The target is a NUDIX hydrolase from a Methanomicrobiales archaeon.

Target sequence: MIPGEVPMIPAARSRPVEYEARNILASGGYHASRFSGLCSPVNVVGFNTRDLLLVQVRRARKPPGSITEINARFRTDLDSLRKIGGPRYCRKELWLYNLQEGWRSFEVFPGGVMELPEPRTGGRWP

Starting binder sequence: QHLWVLNTLVTLPDGRRRRIGFHFDPAEMTPAEIRRVRRNLRRHARLYGADLAELFRQAGIDDE

This is the structural model for those sequences.
């Protein structure tokens, strides 16, 4: 454990990341809104006639690397998302922004995590 | 306990690199989640021009 490894991010910058994620979902045909709540594991909700998406949005100062590293680094956040109950069609996703790599999206399951191909462009994931 | 783990970079014909990654314990997954993981891996292979059978072998997934 290295003290001070977590970057100090000005409050205004975390909001643009969440708004950008909401806008990406909206451009993909979802009704999307930022989820209001202190320390909520969900930052954006998106839905259409088939899907309900609960999206956790995080910014990584360093490029996050492999799925194994992401699973370990964000374990507490992922577990908090896993605890949220919902209907069977509800999908839980982690959207991770890094300045160098842009957006990466992951589907979150009780048993694991899977990276989704290229960021959503139309909400047409199966 | 047998984990399904894949963490690889695929080089596209134009030289760009794309990640394929997942980390699962299939004992904690439903049959529907297993089907979705397999479907998404097939989608990755198709989009990136990768060998699906090789991806399954690297991940430890039984091929059918």
């Amino acid at each position: 454990m290295i003290p001070g490894e977590v970057p100090m991010i000005p409050a205004a910058r975390s909001r643009p990341v969440e708004y950008e994620a909401r806008n990406i979902l909206a451009s993909g045909g979802y009704h999307a809104s930022r989820f209001s709540g202190l320390c909520s594991p969900v930052n954006v909700v998106g839905f259409n006639t088939r899907d309900l998406l609960l999206v956790q949005v995080r910014r990584a100062r360093k490029p996050p690397g492999s799925i194994t590293e992401i699973n370990a680094r964000f374990r507490t956040d992922l577990d908090s998302l896993r605890k949220i109950g919902g209907p069977r069609y509800c999908r839980k996703e982690l959207w991770l922004y890094n300045l160098q790599e842009g957006w990466r999206s992951f589907e979150v399951f009780p048993g694991g995590v899977m990276e989704l191909p290229e960021p959503r462009t139309g909400g047409r994931w199966p | 306990q047998h984990l399904w783990v894949l963490n690889t970079l695929v080089t596209l014909p134009d030289g760009r690199r794309r990640r394929i990654g997942f980390h699962f314990d299939p004992a904690e997954m439903t049959p529907a989640e297993i089907r979705r993981v397999r479907r998404n891996l097939r989608r990755h292979a198709r989009l990136y021009g990768a060998d699906l059978a090789e991806l399954f072998r690297q991940a430890g997934i039984d091929d059918e």

All structures, and the effects of all mutations, are computational predictions rather than measurements.

In round 1, the binder bearing Ala32Leu is predicted to perform like the starting design, which remains the incumbent. Ala32, in the binder's first helix, has no consistent contact with the target, and the longer leucine only grazes target Arg88. The position appears too peripheral for added hydrophobic surface to matter.

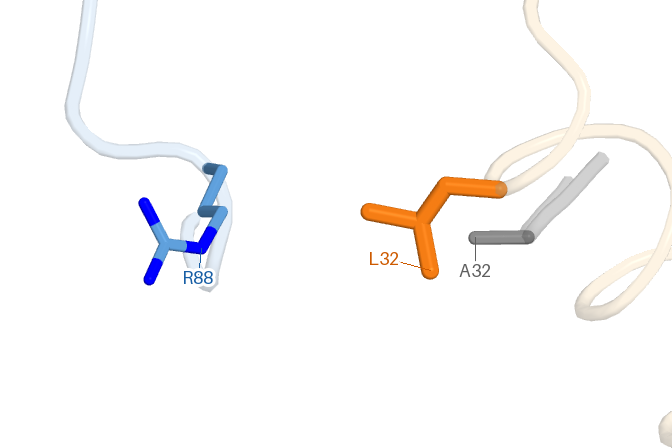
Ala32Leu near target Arg88, with the old side chain in gray, the new one in orange and target residues in blue. Dashes in these pictures mark polar contacts in a single prediction; a bond that most other predictions lack is treated as absent in the text.

Round 2 pairs Phe24Trp with Arg43Tyr, and the binder is now expected to bind much less readily. Phe24, on the binder's second strand, rests against target Phe109, Gly112, Val113 and Met114. Tryptophan keeps only Phe109 and Met114, and binder Val37 loses its hold on Phe109. In the first helix, Tyr43 meets target Pro126, whereas the arginine only brushed Arg124. Crowding by the larger indole is a plausible cause, although the mutations are not separated. Both are discarded.

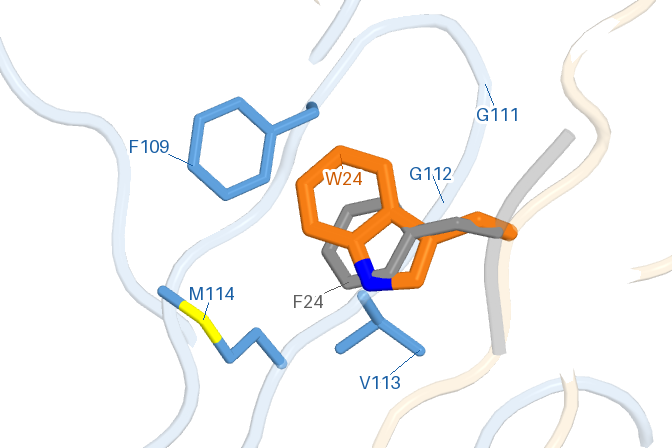
Phe24Trp with target Phe109 and Gly111 to Met114.

Round 3 introduces Glu28Asp and Glu33Gly, and predicted affinity worsens. In the binder loop after the second strand, either acid at position 28 makes only glancing contact with target Pro110 and Gly111. Glu33, in the first helix, packs against Pro110, and glycine gives this up. Glycine also tends to destabilize helices, making it the likelier cause, though neither mutation is tested alone. The incumbent stands.

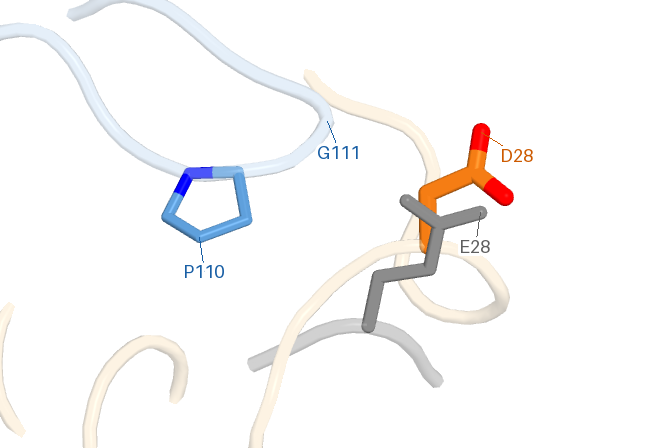
Glu28Asp beside target Pro110 and Gly111.

The round 4 binder, bearing Arg19Lys, is predicted to underperform the incumbent and is dropped. From the second strand, Arg19 forms a salt bridge with target Glu101 and lies against Glu115 and Arg104, despite sharing the latter's charge. Lysine holds no stable contact, and a new salt bridge from binder Arg16 to target Glu118 does not compensate. Since charge is conserved, arginine's reach and flat guanidinium group probably matter here.

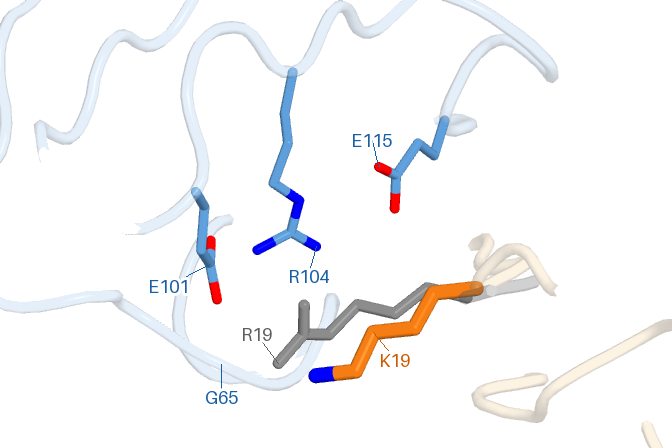
Arg19Lys with target Gly65, Glu101, Arg104 and Glu115.

With Phe24Trp and Tyr48Asn in round 5, modelled binding is far weaker, and neither is retained. The complex cannot be placed reliably, so the new contacts are unknown. Tyr48, in the first helix, had only skimmed target Pro117, whereas Phe24 was well packed. A second large loss involving tryptophan suggests limited room at position 24, without proving it.

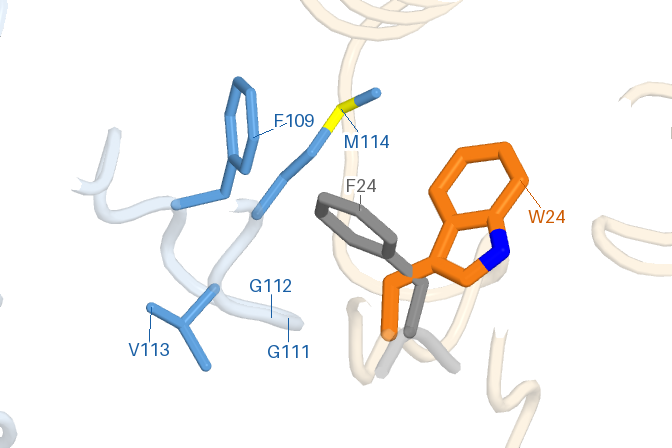
Phe24Trp and the target's Phe109 and Gly111 to Met114.

Round 6 tests Arg18His, and predicted affinity is maintained. This second-strand position trades a salt bridge with target Glu118 for packing against Pro117, while binder His44 picks up target Trp125. Either the salt bridge contributes little or the new packing offsets its loss. The incumbent keeps Arg18.

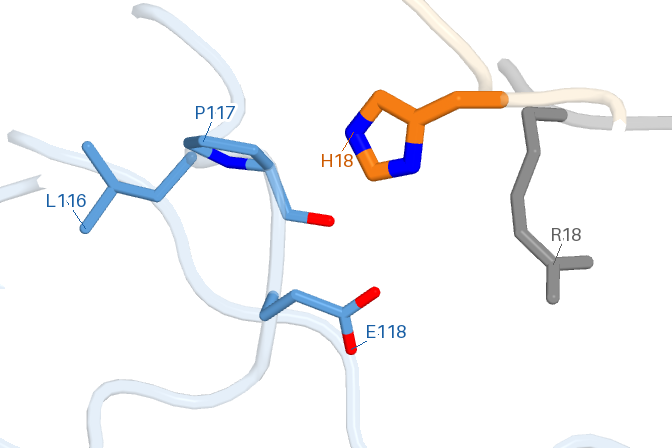
Arg18His alongside target Leu116, Pro117 and Glu118.

In round 7, the binder bearing Phe24Leu is predicted to outperform the incumbent and replaces it. Leucine preserves the packing against target Phe109, Gly112 and Val113 but no longer reaches Met114. Elsewhere, binder Met29 settles against Phe109 and binder Arg19 against target Gly65. A smaller hydrophobic side chain may let the strand and adjoining loop seat more closely, which would also fit the tryptophan results.

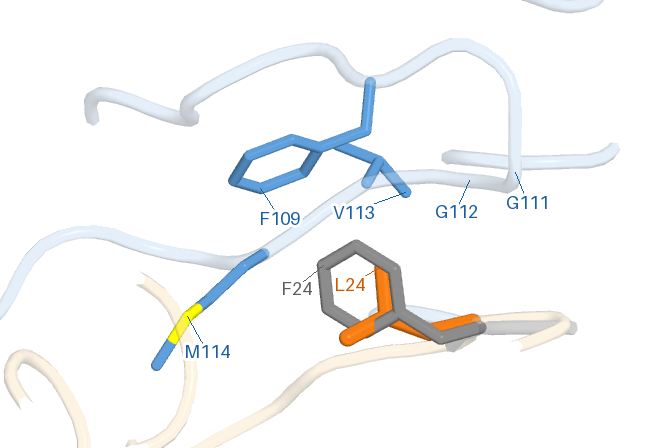
Phe24Leu facing target Phe109 and Gly111 to Met114.

Round 8 makes the single mutation Met29Lys, and the binder is expected to engage the target far less readily. Met29, in the loop before the first helix, lies against the ring of target Phe109, while lysine finds no lasting partner. The size of the loss suggests that this aromatic patch needs nonpolar cover, which a charged side chain supplies poorly. Methionine stays.

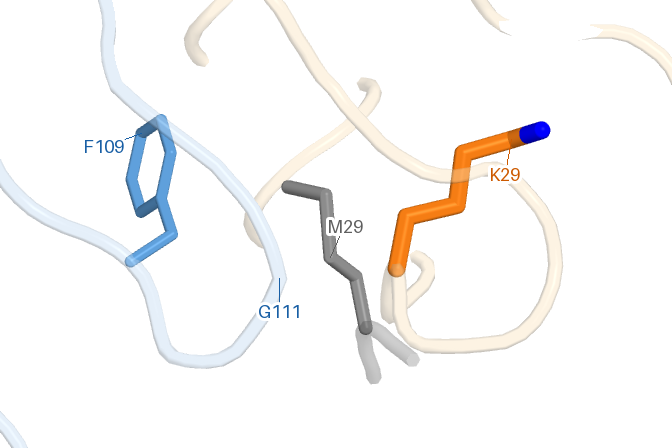
Met29Lys near target Phe109 and Gly111.

Arg43Leu, in round 9, leaves computed affinity essentially unchanged and is not adopted. In the incumbent, Arg43 packs against target Pro117, Trp125 and Pro126, and leucine retains Pro117 and Trp125. The arginine may serve mainly as an aliphatic surface here, with little need for its charge.

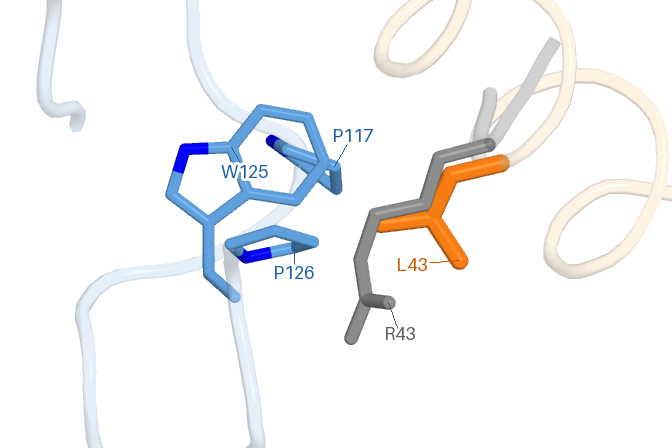
Arg43Leu with target Pro117, Trp125 and Pro126.

The binder bearing Glu28Arg and Asn40His in round 10 is predicted to surpass the incumbent, and both mutations are carried forward. Where glutamate scarcely met the target, Arg28 packs against Pro110 and Gly111 and hydrogen-bonds to the Pro110 backbone, presumably as a donor to its carbonyl. In the first helix, His40 keeps the asparagine's contact with target Met114, extends to Leu116 and forms a hydrogen bond with Glu107. Each new residue combines packing with a polar interaction, so either or both could account for the gain.

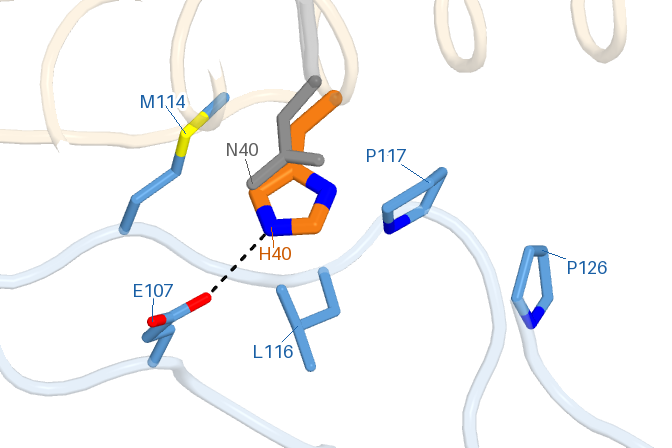
Asn40His among target Glu107, Met114, Leu116, Pro117 and Pro126.

With Val37Thr and Arg43Lys in round 11, the binder is expected to bind less readily. Val37, in the first helix, contacts target Phe109 and Met114, whereas the similarly sized but polar threonine keeps only Met114. Lys43 hardly reaches target Pro117, giving up the arginine's packing there and on Pro126, along with its current salt bridge to Glu118. Because leucine was tolerated at 43, lost nonpolar packing at one or both positions is a better explanation than the lost salt bridge. Neither mutation is kept.

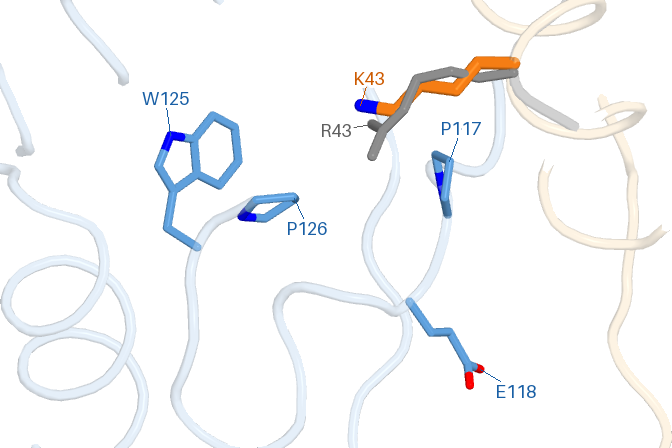
Arg43Lys with target Pro117, Glu118, Trp125 and Pro126.

Round 12 combines Asn7Ser and Glu33Ile; predicted affinity falls and the incumbent remains. On the binder's first strand, the shorter serine makes only faint contact with target Ser66, against which asparagine packed. Ile33 keeps target Phe109 but loses Pro110. Binder Arg28 also loses its hydrogen bond to Pro110, and Met29 comes away from Phe109 and Gly111. The branched isoleucine may unsettle the neighboring loop, though the serine could share responsibility.

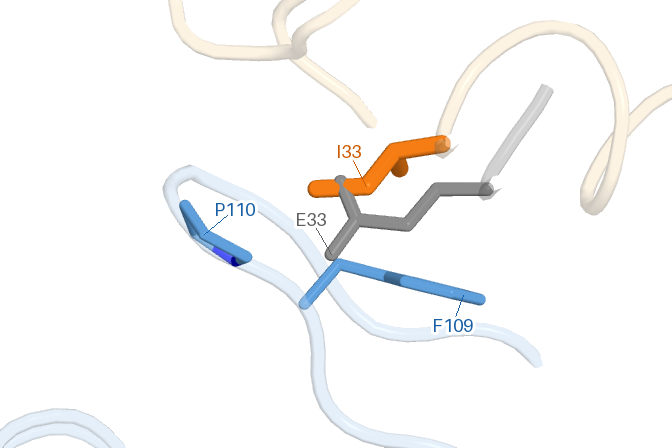
Glu33Ile against target Phe109 and Pro110.

In round 13, the binder bearing Leu24Lys and Arg43Phe is predicted to fall far below the incumbent and is set aside. No dependable binding mode emerges, so only the former contacts are known: Leu24 with target Phe109, Gly112 and Val113, and Arg43 with Pro117, Pro126 and Glu118. Placing a charge in the nonpolar site at 24 is probably costly, but a contribution from Phe43 cannot be excluded.

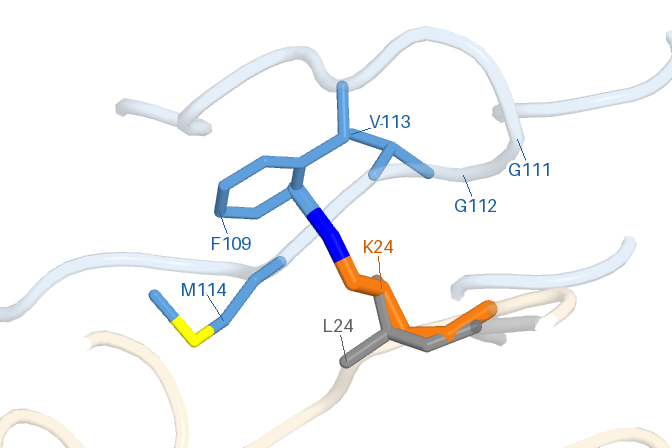
Leu24Lys with target Phe109 and Gly111 to Met114.

Round 14 brings Asn7Gln and Arg39Tyr, and modelled binding weakens. Gln7 still packs against target Ser66 and adds hydrogen bonds to the backbone of Gly65 and Ile67, although binder Arg19 loses Gly65. In the first helix, Tyr39 removes a positive charge near target Arg91 but makes no regular contact itself. These mostly favorable-looking changes do not explain the decline, and both mutations are dropped.

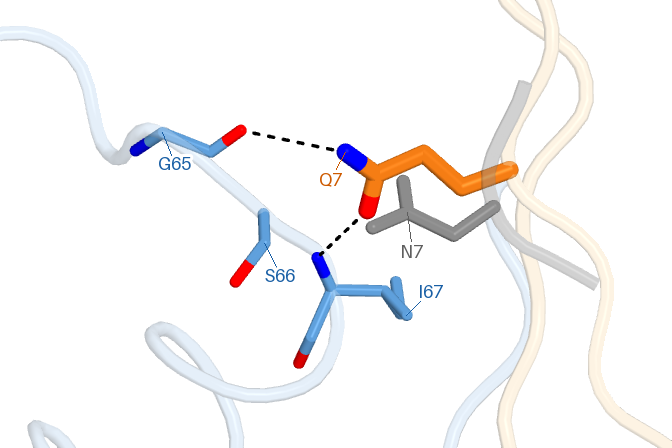
Asn7Gln beside target Gly65, Ser66 and Ile67.

Round 15 tests His44Ala, with no appreciable change in predicted affinity. His44, in the first helix, hydrogen-bonds to the backbone of target Glu115 and packs against Pro117. Alanine keeps only the packing, while binder Tyr48 shifts its hydrogen bond from the backbone of Pro117 to that of Glu118. The histidine's hydrogen bond thus appears dispensable, though the incumbent is left as it is.

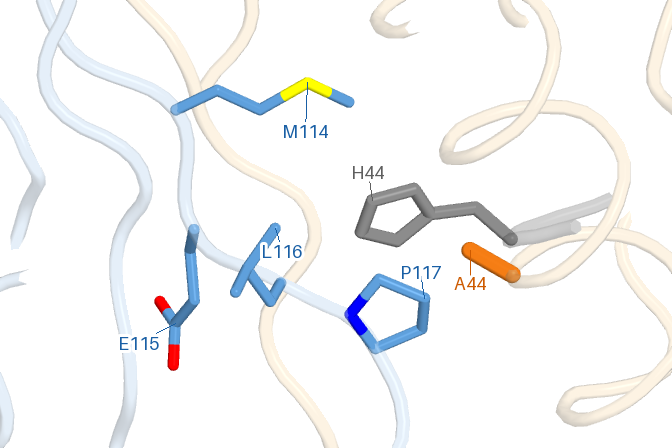
His44Ala along target Met114 to Pro117.

The round 16 binder, bearing Arg19Met and Arg39Phe, is predicted to trail the incumbent and is not pursued. Met19 merely skims target Gly65, Arg104 and Glu115, whereas arginine packed against Gly65. Phe39 reaches target Pro126. The mutations remove positive charges near target Arg104 and Arg91, respectively, yet bring no net benefit. The result agrees with a preference for arginine at 19, although Phe39 may also contribute.

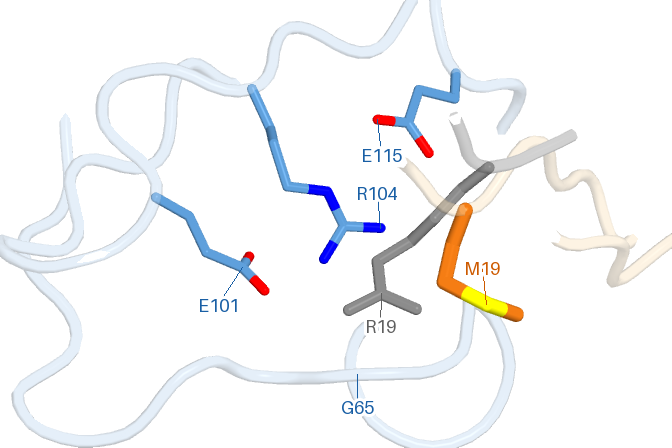
Arg19Met with target Gly65, Glu101, Arg104 and Glu115.

With His23Asp and His44Ala in round 17, the binder is expected to bind much as before, and the incumbent stays. Position 23, on the second strand, pairs with target Val113 through a backbone hydrogen bond, which aspartate preserves. Ala44 again keeps Pro117 and loses the bond to Glu115. As His44Ala was neutral alone, the histidine side chain at 23 seems to add little in this design.

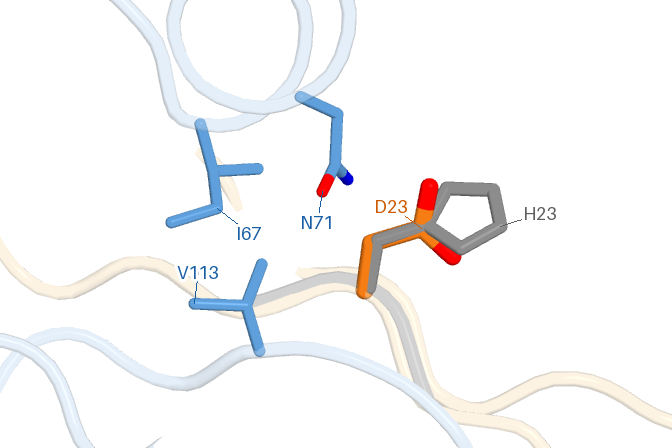
His23Asp near target Ile67, Asn71 and Val113.

Round 18 introduces Phe22Leu and His23Ile; predicted affinity improves, and this design becomes the incumbent. Leu22, on the second strand, keeps the phenylalanine's contact with target Met114, which binder Leu41 now also reaches. Ile23 retains the backbone pairing with Val113 and packs against Ile67, Thr68 and Asn71 on a target helix. Binder Asn7 also gains Ile67, and Arg19 hydrogen-bonds to the backbone of target Gly65. Isoleucine favors strands and offers a nonpolar face to the helix, but its effect cannot be separated from that of the smaller residue at 22.

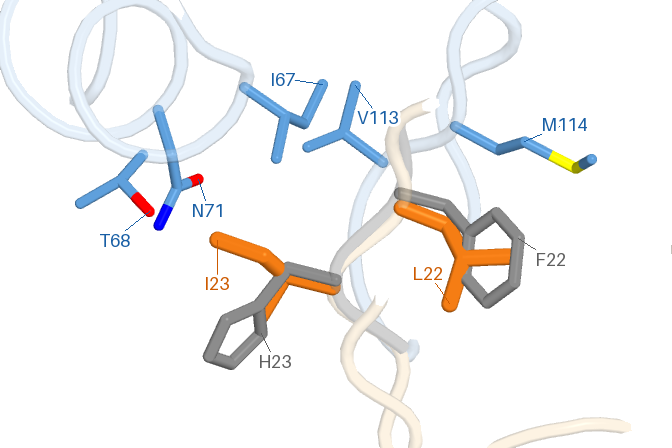
His23Ile and Phe22Leu with target Ile67, Thr68, Asn71, Val113 and Met114.

In round 19, the binder bearing Arg19Gln and Leu47Arg is predicted to underperform the incumbent, and neither mutation is kept. Gln19 forms a hydrogen bond with target Arg104 involving the backbone, but loses the arginine's packing on Arg104 and its contacts with Gly65. In the first helix, Arg47 stays against target Glu118 without forming a salt bridge and gives up Pro117, as does binder Tyr48. Lost packing at either site could explain the decline.

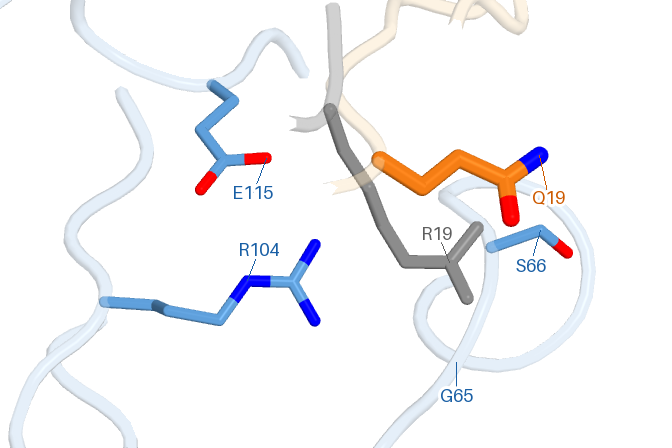
Arg19Gln with target Gly65, Ser66, Arg104 and Glu115.

The best design is that of round 18, carrying Phe22Leu, His23Ile, Phe24Leu, Glu28Arg and Asn40His. It is predicted to bind far better than the starting design, with a confidently modelled interface.

Final binder sequence: QHLWVLNTLVTLPDGRRRRIGLILDPARMTPAEIRRVRRHLRRHARLYGADLAELFRQAGIDDE

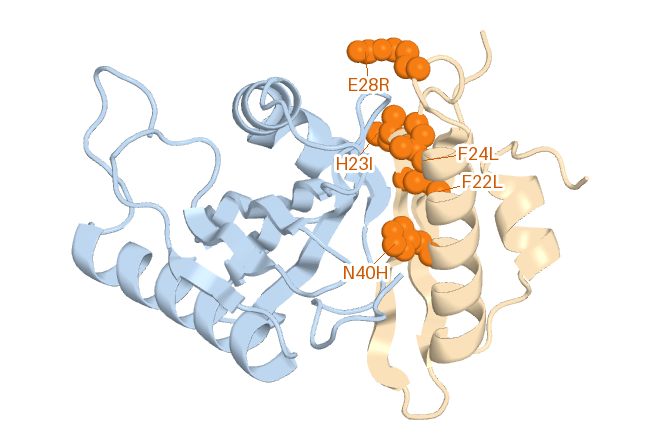
The final complex, with the target in pale blue, the binder in pale orange and side chains that differ from the start as orange spheres.

The predictions favor a binder that pairs its backbone with the target, through Gly21, Ile23 and Asp25 to target Glu115, Val113 and Gly111, and covers the adjacent nonpolar surface. Medium-sized hydrophobic side chains suit this task: Leu24, Met29 and Val37 around target Phe109, Leu22 and Leu41 on Met114, and Ile23 against the Ile67 helix. The individual evidence is strongest for Leu24 and Met29. Around these, the models favor binder Arg19 reaching target Gly65 and, as a jointly tested pair, Arg28 and His40 hydrogen-bonding to target Pro110 and Glu107. Binder positions 18, 32, 43 and 44 each tolerate a substitution, though 43 and 44 keep their packing on target Pro117 when they do.

The predictions argue against lysine at binder position 29 and against replacing Arg19, even with another cation. On evidence from paired mutations, they also disfavor tryptophan or lysine at 24, a polar residue at 37, and changes at 33 that abandon target Pro110. Removing like-charge neighbors or adding hydrogen bonds does not reliably improve predicted binding, whereas every predicted gain preserves close packing along target Phe109 to Met114.